A minibinder at the surface of a NUDIX hydrolase

The target is a NUDIX hydrolase, or possibly one domain of it, with this sequence: MARYPQILSVHLFLLRDDEILLQLRKNTGYRDGCWSVIAGHVEAKESATNAMMREAKEESGILLDSKDLVLVHVMHRFENQERVDFFFKANKWKGEPVIMEPNKAGALEWVRLSELPYNVVPYVKQAIELGLKKGQIYSEYGWT

The site centres on the target loop from K26 to D32, with L24, G33, G106, E109, Y118 and N119 extending the surface. All structures and binding outcomes described here come from computation, and none from experiment.

The starting binder is a helical miniprotein of 64 residues: MKLSDLSDKQWRALSAMPEFPERYEAFFRKNGLDEDTPDYKEVQDGLLAENPELRELLEKAAKV

Structure prediction before any mutation:
Amino acid sequence: MARYPQILSVHLFLLRDDEILLQLRKNTGYRDGCWSVIAGHVEAKESATNAMMREAKEESGILLDSKDLVLVHVMHRFENQERVDFFFKANKWKGEPVIMEPNKAGALEWVRLSELPYNVVPYVKQAIELGLKKGQIYSEYGWT
Amino acid sequence: MKLSDLSDKQWRALSAMPEFPERYEAFFRKNGLDEDTPDYKEVQDGLLAENPELRELLEKAAKV
């Protein structure tokens, strides 16, 4: 293969006032027991925006409109595989977030951005701090 | 005791312990576990039963 593939993933910073929706990982095989956000892989023939809307519905039952998604950060990440992570924010949606995948999530909680738990998944915490809080467009994680 | 025996309340309590993330990550690295391991949940449960550092934390969480 002449080109090395990258795994594309989308991440949702769902915001309410000064709070962000966090999801406690359970039974996934990656950083279980750490807080992350609604996230997932972009599938074949699927745009990142459509993947973000799909993952939000699948994991929490909420409905996002593409016009309400704002890309706030892009991360080139190496963890087992090479990845490009898109981070969107949204402060408007329909429905109330609930755990839709109870075998993979142990809790879904609104947390103040100034008081993040110590055990947020490290690359997610980096994207919150650099992207969401500081407005940096790009960062790298796990490259040595 | 298995991680799958914990209720969501107990899992949250375990996850909040400061020692847990580092010990759990070290456990995964030491044993070469990931989501692609065949039958990883059964392998994980067996290995956890023999890991005294994690078992101590599981026992604390089980009392919640």
């Amino acid at each position: 293969m002449a080109r090395y593939p990258q795994i594309l993933s989308v991440h949702l910073f769902l915001l309410r006032d000064d709070e962000i929706l966090l999801q406690l990982r359970k039974n996934t095989g990656y950083r279980d027991g750490c807080w992350s956000v609604i996230a997932g892989h972009v599938e074949a023939k699927e745009s990142a925006t459509n993947a973000m809307m799909r993952e939000a519905k699948e994991e929490s039952g909420i409905l996002l409109d593409s016009k309400d998604l704002v890309l706030v950060h892009v991360m080139h990440r190496f963890e087992n595989q090479e990845r490009v992570d898109f981070f969107f924010k949204a402060n408007k949606w329909k429905g109330e977030p609930v755990i839709m995948e109870p075998n993979k999530a142990g809790a879904l909680e609104w947390v103040r951005l100034s008081e993040l738990p110590y055990n947020v998944v490290p690359y997610v915490k980096q994207a919150i701090e650099l992207g969401l809080k500081k407005g940096q467009i790009y960062s790298e994680y796990g490259w040595t | 005791m298995k991680l799958s025996d914990l209720s969501d309340k107990q899992w949250r309590a375990l996850s909040a312990m400061p020692e847990f993330p580092e010990r759990y990550e070290a456990f995964f690295r030491k044993n070469g576990l990931d989501e692609d391991t065949p039958d990883y949940k059964e392998v994980q449960d067996g290995l956890l039963a023999e890991n005294p550092e994690l078992r101590e934390l599981l026992e604390k969480a089980a009392k919640v």

It meets the site with D8, W11, R12 and S15 on its first helix, P21, Y24, E25 and F28 on its second, and Y40 and K41 on its third. Each round mutates the working design, meaning the best design so far, and compares the variant against it.

In round 1, with Y24K, predicted binding weakens. The tyrosine on the binder's second helix rests against target D32, and with lysine there the complex has no reliable pose. Although lysine could in principle pair with aspartate, its flexible chain seems a poor substitute for a broad ring. The starting sequence remains the working design.

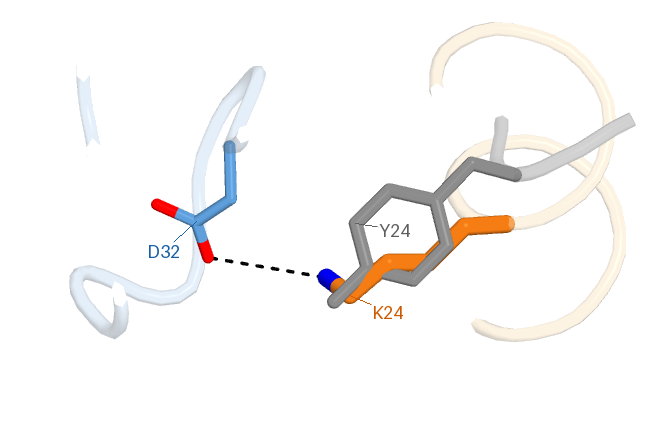
Y24K beside target D32, with the old side chain gray, the new one orange and target residues blue, as in all close-ups. In every panel, a dashed line is a polar contact in that particular model; the text follows the consensus of the predictions, so the two can differ.

In round 2, A16V is predicted to make the binder looser than the working design. A16, at the end of the first helix, hydrogen bonds through its backbone to target Y118, whereas the variant's placement is uncertain. Valine branches close to the backbone and suits helices less well, which may disturb that bond. Alanine stays.

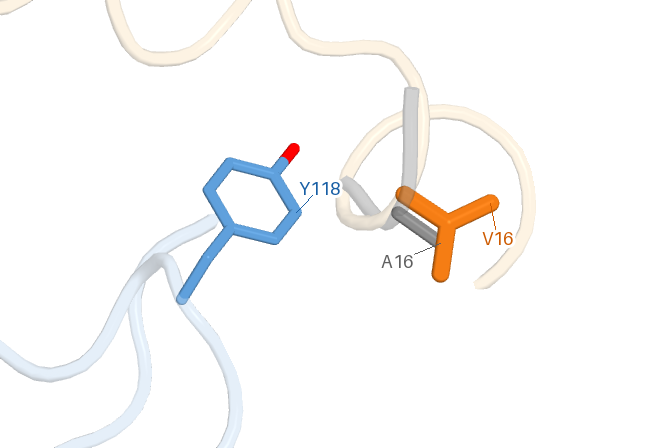
A16V next to target Y118.

The P18N variant of round 3 is expected to bind far more weakly than the working design. P18 opens the binder's second helix and only grazes target Y118, yet no convincing complex emerges without it. Its rigid ring probably helps shape the turn between the first two helices. The proline is kept.

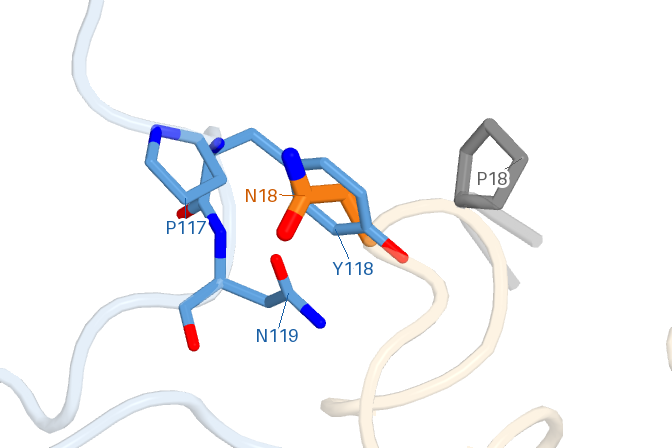
P18N laid onto the earlier design's pose, with target P117, Y118 and N119.

With E42A, in round 4, predicted binding improves. Neither residue at this third-helix position keeps in contact with the target, and the only new encounter brings binder R29 near target R31, a like charge. The contacts do not explain the gain, though alanine's preference for helices may contribute. E42A enters the working design.

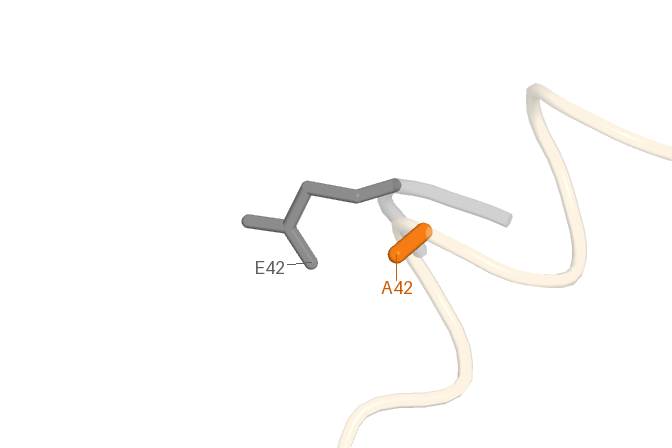
E42A, with no target residue near enough to draw.

In round 5, R29H is predicted to loosen the binder's hold. R29, on the second helix, forms a salt bridge with target E79 despite lying near target R31. Histidine makes no lasting contact, and binder F28 also leaves target G29. The lost contacts apparently outweigh any relief from repulsion, and arginine stays.

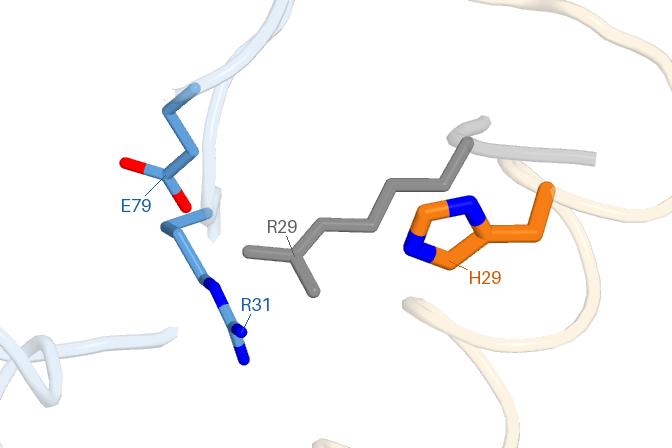
R29H with target R31 and E79.

The E35Q variant of round 6 is expected to bind more weakly than the working design. E35, in the binder loop after the second helix, hydrogen bonds to target H41 and forms a salt bridge with target R83. Glutamine gives these up and lies against target G29. Since the side chains are similar in size, the missing charge is the probable cause. Glutamate is retained.

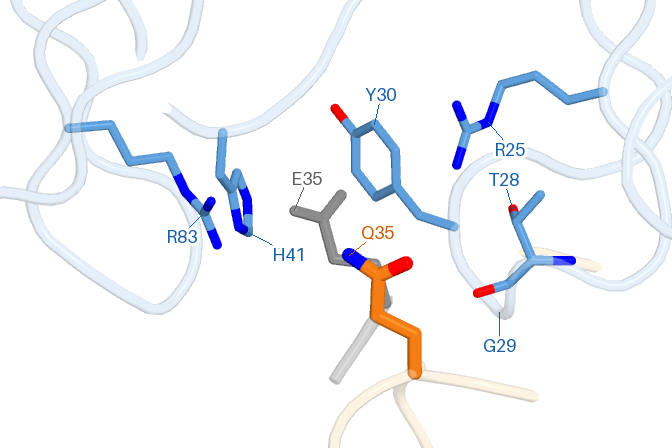
E35Q among target R25, T28, G29, Y30, H41 and R83.

With W11H, in round 7, modelled binding weakens sharply. The first-helix tryptophan spreads across target L24, K26, D32 and G33 and hydrogen bonds to the backbone of target R25. The histidine variant cannot be placed with confidence, plausibly because its smaller, more polar ring cannot cover that surface. Tryptophan stays.

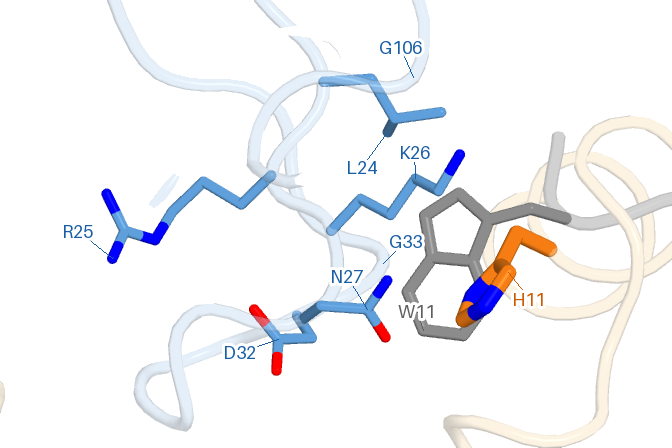
W11H with target L24, R25, K26, N27, D32, G33 and G106.

In round 8, S15E is expected to make a much looser binder. S15, on the first helix, fits against target L24 and G33 while its backbone hydrogen bonds to target Y118 and N119. Glutamate leaves the binding mode unresolved, suggesting too little room for a longer, charged side chain. The mutation is dropped.

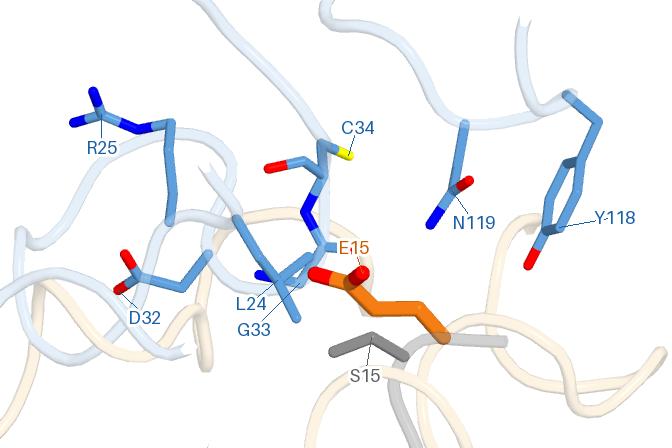
S15E superimposed on the earlier pose, with target L24, R25, D32, G33, C34, Y118 and N119.

The Y40P/Q44H variant of round 9 is predicted to bind more strongly than the working design. Both positions lie on the third helix. Proline keeps the tyrosine's packing against target N27, T28 and G29 but loses its hydrogen bonds to the target backbone. Histidine hydrogen bonds to target D32, where glutamine only brushed target N27.

The second helix adjusts too. Binder Y24 gains a hydrogen bond to the backbone of target G29 and packs against target R31, while binder E25 loses its packing there and binder F28 shifts from target G29 to Y30. The new polar contacts may account for the gain, but neither mutation can be credited alone. Both are carried forward.

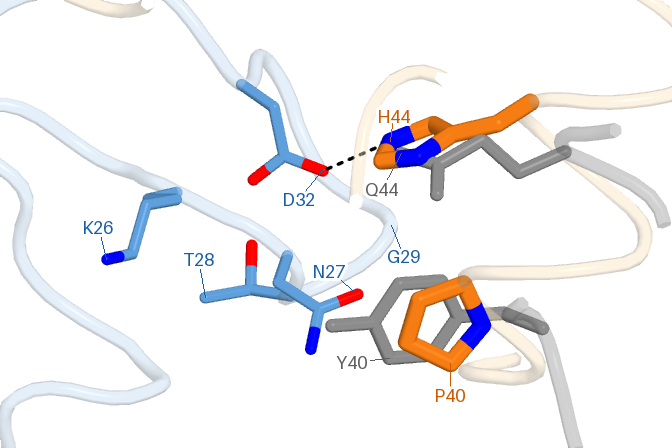
Y40P/Q44H beside target K26, N27, T28, G29 and D32.

With R55Y, in round 10, computed binding holds about steady. Neither side chain on the fourth helix engages the target consistently. Elsewhere, the backbone of binder G32 gains a hydrogen bond to target N80 and binder R29 parts from target R31, with no clear net benefit. The working design keeps R55.

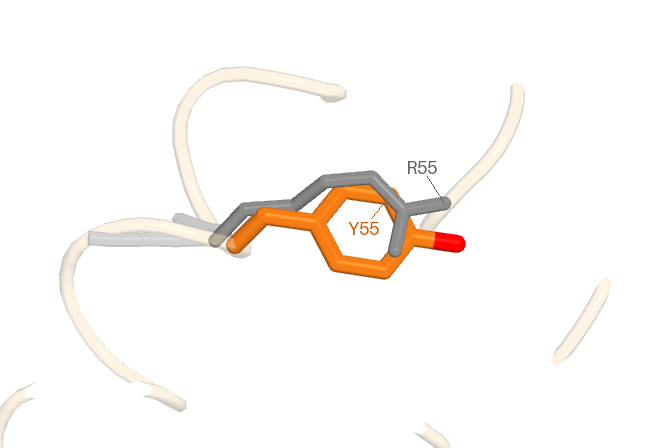
R55Y, with no target residue close enough to appear.

In round 11, R12Q is predicted to make the binder much tighter. The first-helix arginine lies against target L24 and forms a salt bridge with target E109. Glutamine keeps the L24 contact, adds target A107 and hydrogen bonds to the backbone of target G106. A shorter, neutral amide may fit here better, and an exposed salt bridge is often worth little in water.

The effects spread. Binder Y24 gains packing and a backbone-directed hydrogen bond at target Y30, and binder E25 again packs against target R31. Binder W11 loses its contacts with target L24 and R25, and binder D34 its hydrogen bond to target N80. R12Q joins the working design.

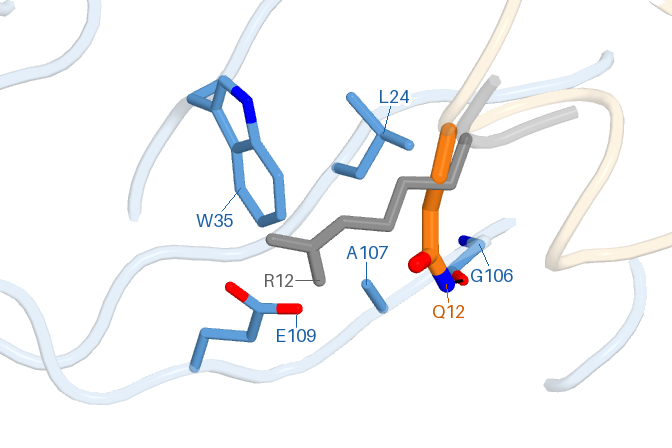
R12Q with target L24, W35, G106, A107 and E109.

The Y24T/E35V variant of round 12 is expected to bind far more weakly than the working design. Binder Y24 now lies along target G29 to D32, secured by hydrogen bonds, while binder E35 forms salt bridges with target R77 and R83. Threonine lacks the reach and valine the charge, and no dependable pose results. Either loss could be responsible, and both mutations are set aside.

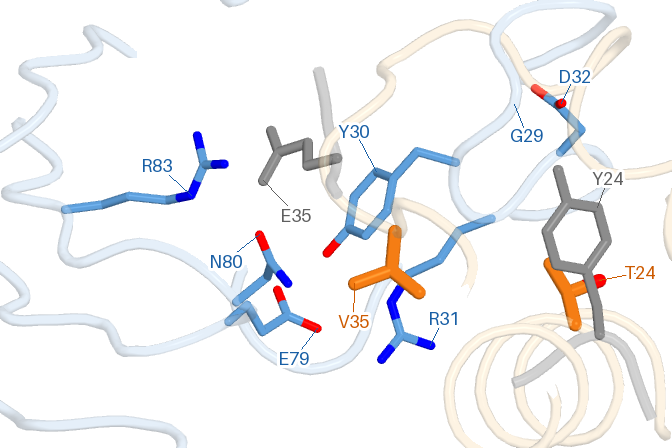
Y24T/E35V laid onto the earlier pose, with target G29, Y30, R31, D32, E79, N80 and R83.

With P21A, in round 13, predicted binding falls steeply. Alanine on the second helix still touches target Y118, as proline does, but other contacts move. Binder Q12 trades target G106 and A107 for a hydrogen bond to target E109, and binder Y24 loses its bond to target G29, although binder W11 recovers target L24 and R25. Proline may therefore set how the helices sit on the site, and it is retained.

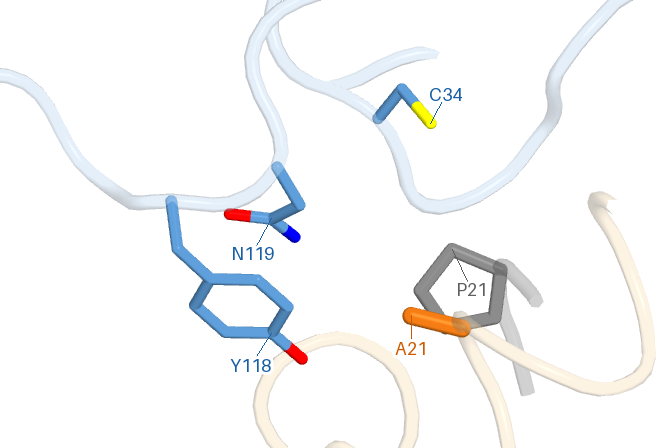
P21A near target C34, Y118 and N119.

In round 14, D8A is predicted to leave the binder far looser. Alanine preserves the first helix's contact with target G106 but cannot form the aspartate's salt bridge to target K26. With no other contact changing, that charge pair is the probable explanation. Aspartate stays.

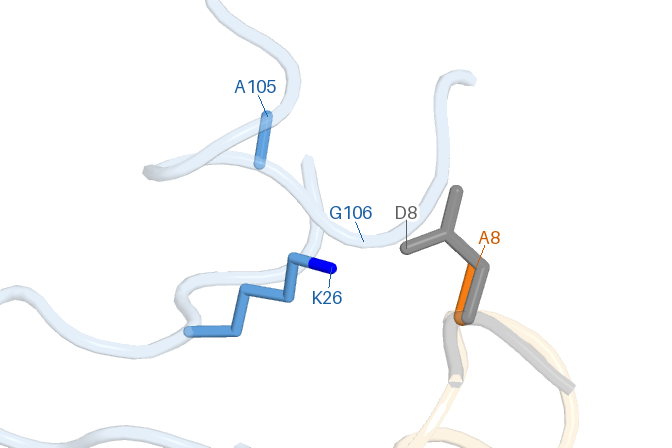
D8A with target K26, A105 and G106.

The F20L variant of round 15 is expected to show much weaker binding than the working design. F20, on the second helix, only skims target D32 and G33, so direct contact hardly explains why the variant lacks a well-defined pose. The ring may instead support the binder's own fold. Phenylalanine is kept.

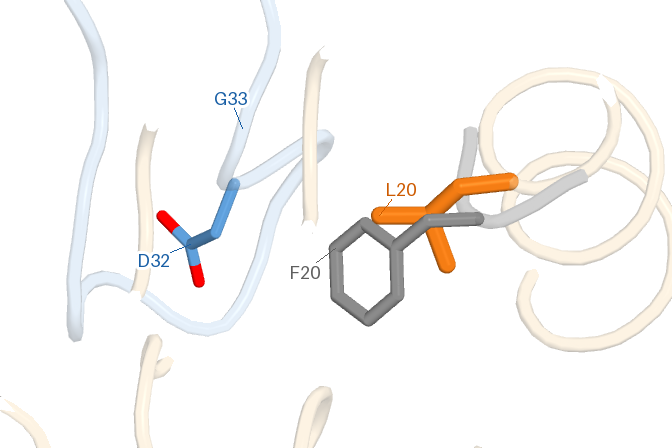
F20L overlaid on the earlier pose, beside target D32 and G33.

With S15N, in round 16, modelled binding weakens greatly. Binder S15 still sits against target L24 and G33, its backbone bonded to target Y118 and N119, and the asparagine variant finds no reliable placement. As a neutral replacement fares badly along with glutamate, size seems a likelier obstacle than charge alone. Serine remains.

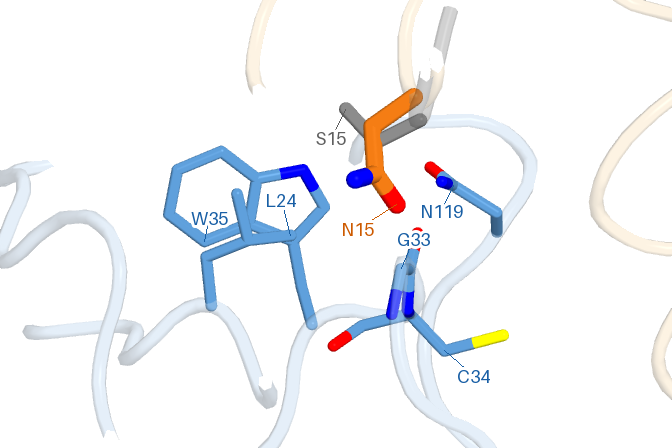
S15N laid onto the earlier pose, with target L24, G33, C34, W35 and N119.

In round 17, D36R/P40F is expected to produce a far looser binder. D36, in the binder loop, hydrogen bonds to target H41 and pairs with target R83, while binder P40 rests on target N27 and T28. The variant's pose is uncertain. Repulsion between arginines, the bulk of phenylalanine or the loss of proline's rigidity could each contribute, and neither mutation is adopted.

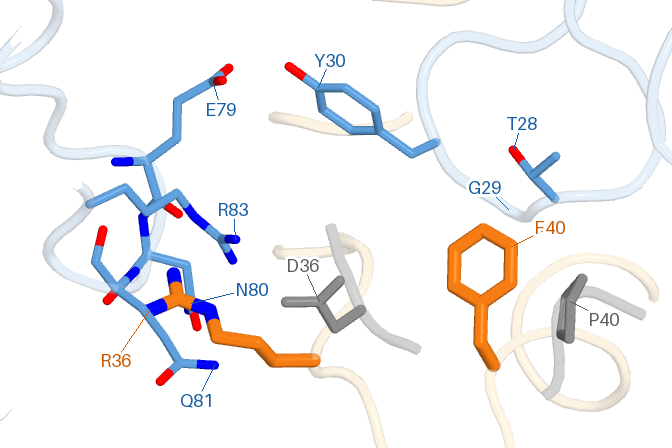
D36R/P40F superimposed on the earlier pose, with target T28, G29, Y30, E79, N80, Q81 and R83.

The E35K variant of round 18 is predicted to bind far more weakly than the working design. Binder E35 touches target Y30 and bridges target R77 and R83, although the acidic target E79 lies close by. Lysine yields no trustworthy pose, which suggests that the arginines dominate this patch and agrees with E35Q. Glutamate stays.

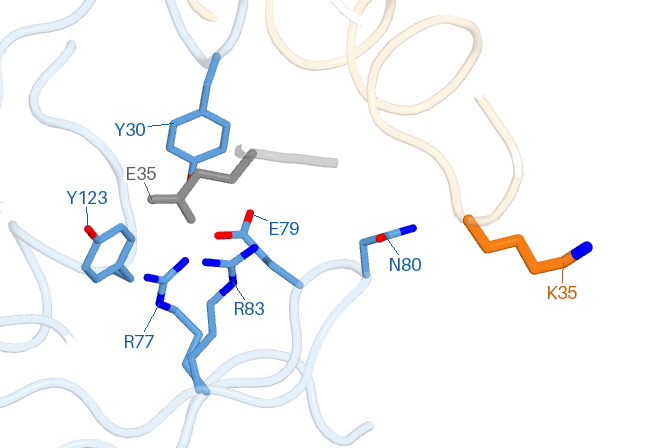
E35K overlaid on the earlier pose, with target Y30, R77, E79, N80, R83 and Y123.

The best design overall carries R12Q/Y40P/E42A/Q44H and is predicted to bind far better than the start, with a confidently modelled interface. Its sequence is: MKLSDLSDKQWQALSAMPEFPERYEAFFRKNGLDEDTPDPKAVHDGLLAENPELRELLEKAAKV

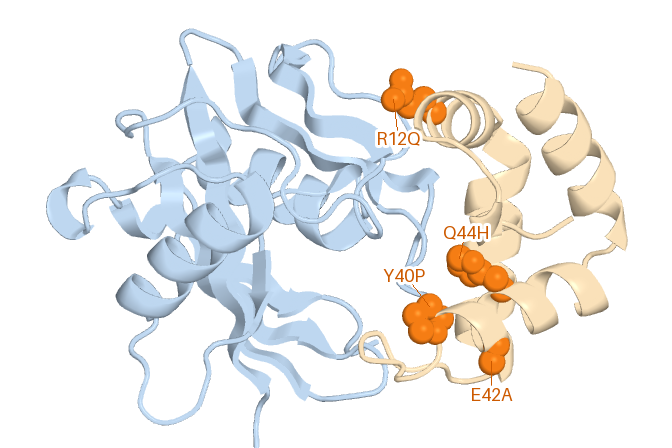
The whole final complex, with the target pale blue, the binder pale orange and side chains that differ from the start as orange spheres.

The predictions favor a binder that meets the target's K26 to G33 stretch with large aromatic rings, tryptophan at binder position 11 and tyrosine at 24. On the first helix they also favor an acid at 8 to pair with target K26, glutamine at 12 to reach the backbone of target G106, and small residues at 15 and 16. The binder's loop from D34 to D36 is best kept acidic, facing target R83, with the clearest evidence at E35. On the third helix, P40 and H44 are favored as a pair, and A42 helps for reasons the contacts do not reveal.

The predictions disfavor smaller side chains in place of those rings, added bulk at binder positions 15 and 16, histidine at 29, neutralizing position 8, and neutralizing or reversing the charge at 35. They also argue for keeping binder P18, F20 and P21, which touch the target only modestly but may hold the other contact residues in position.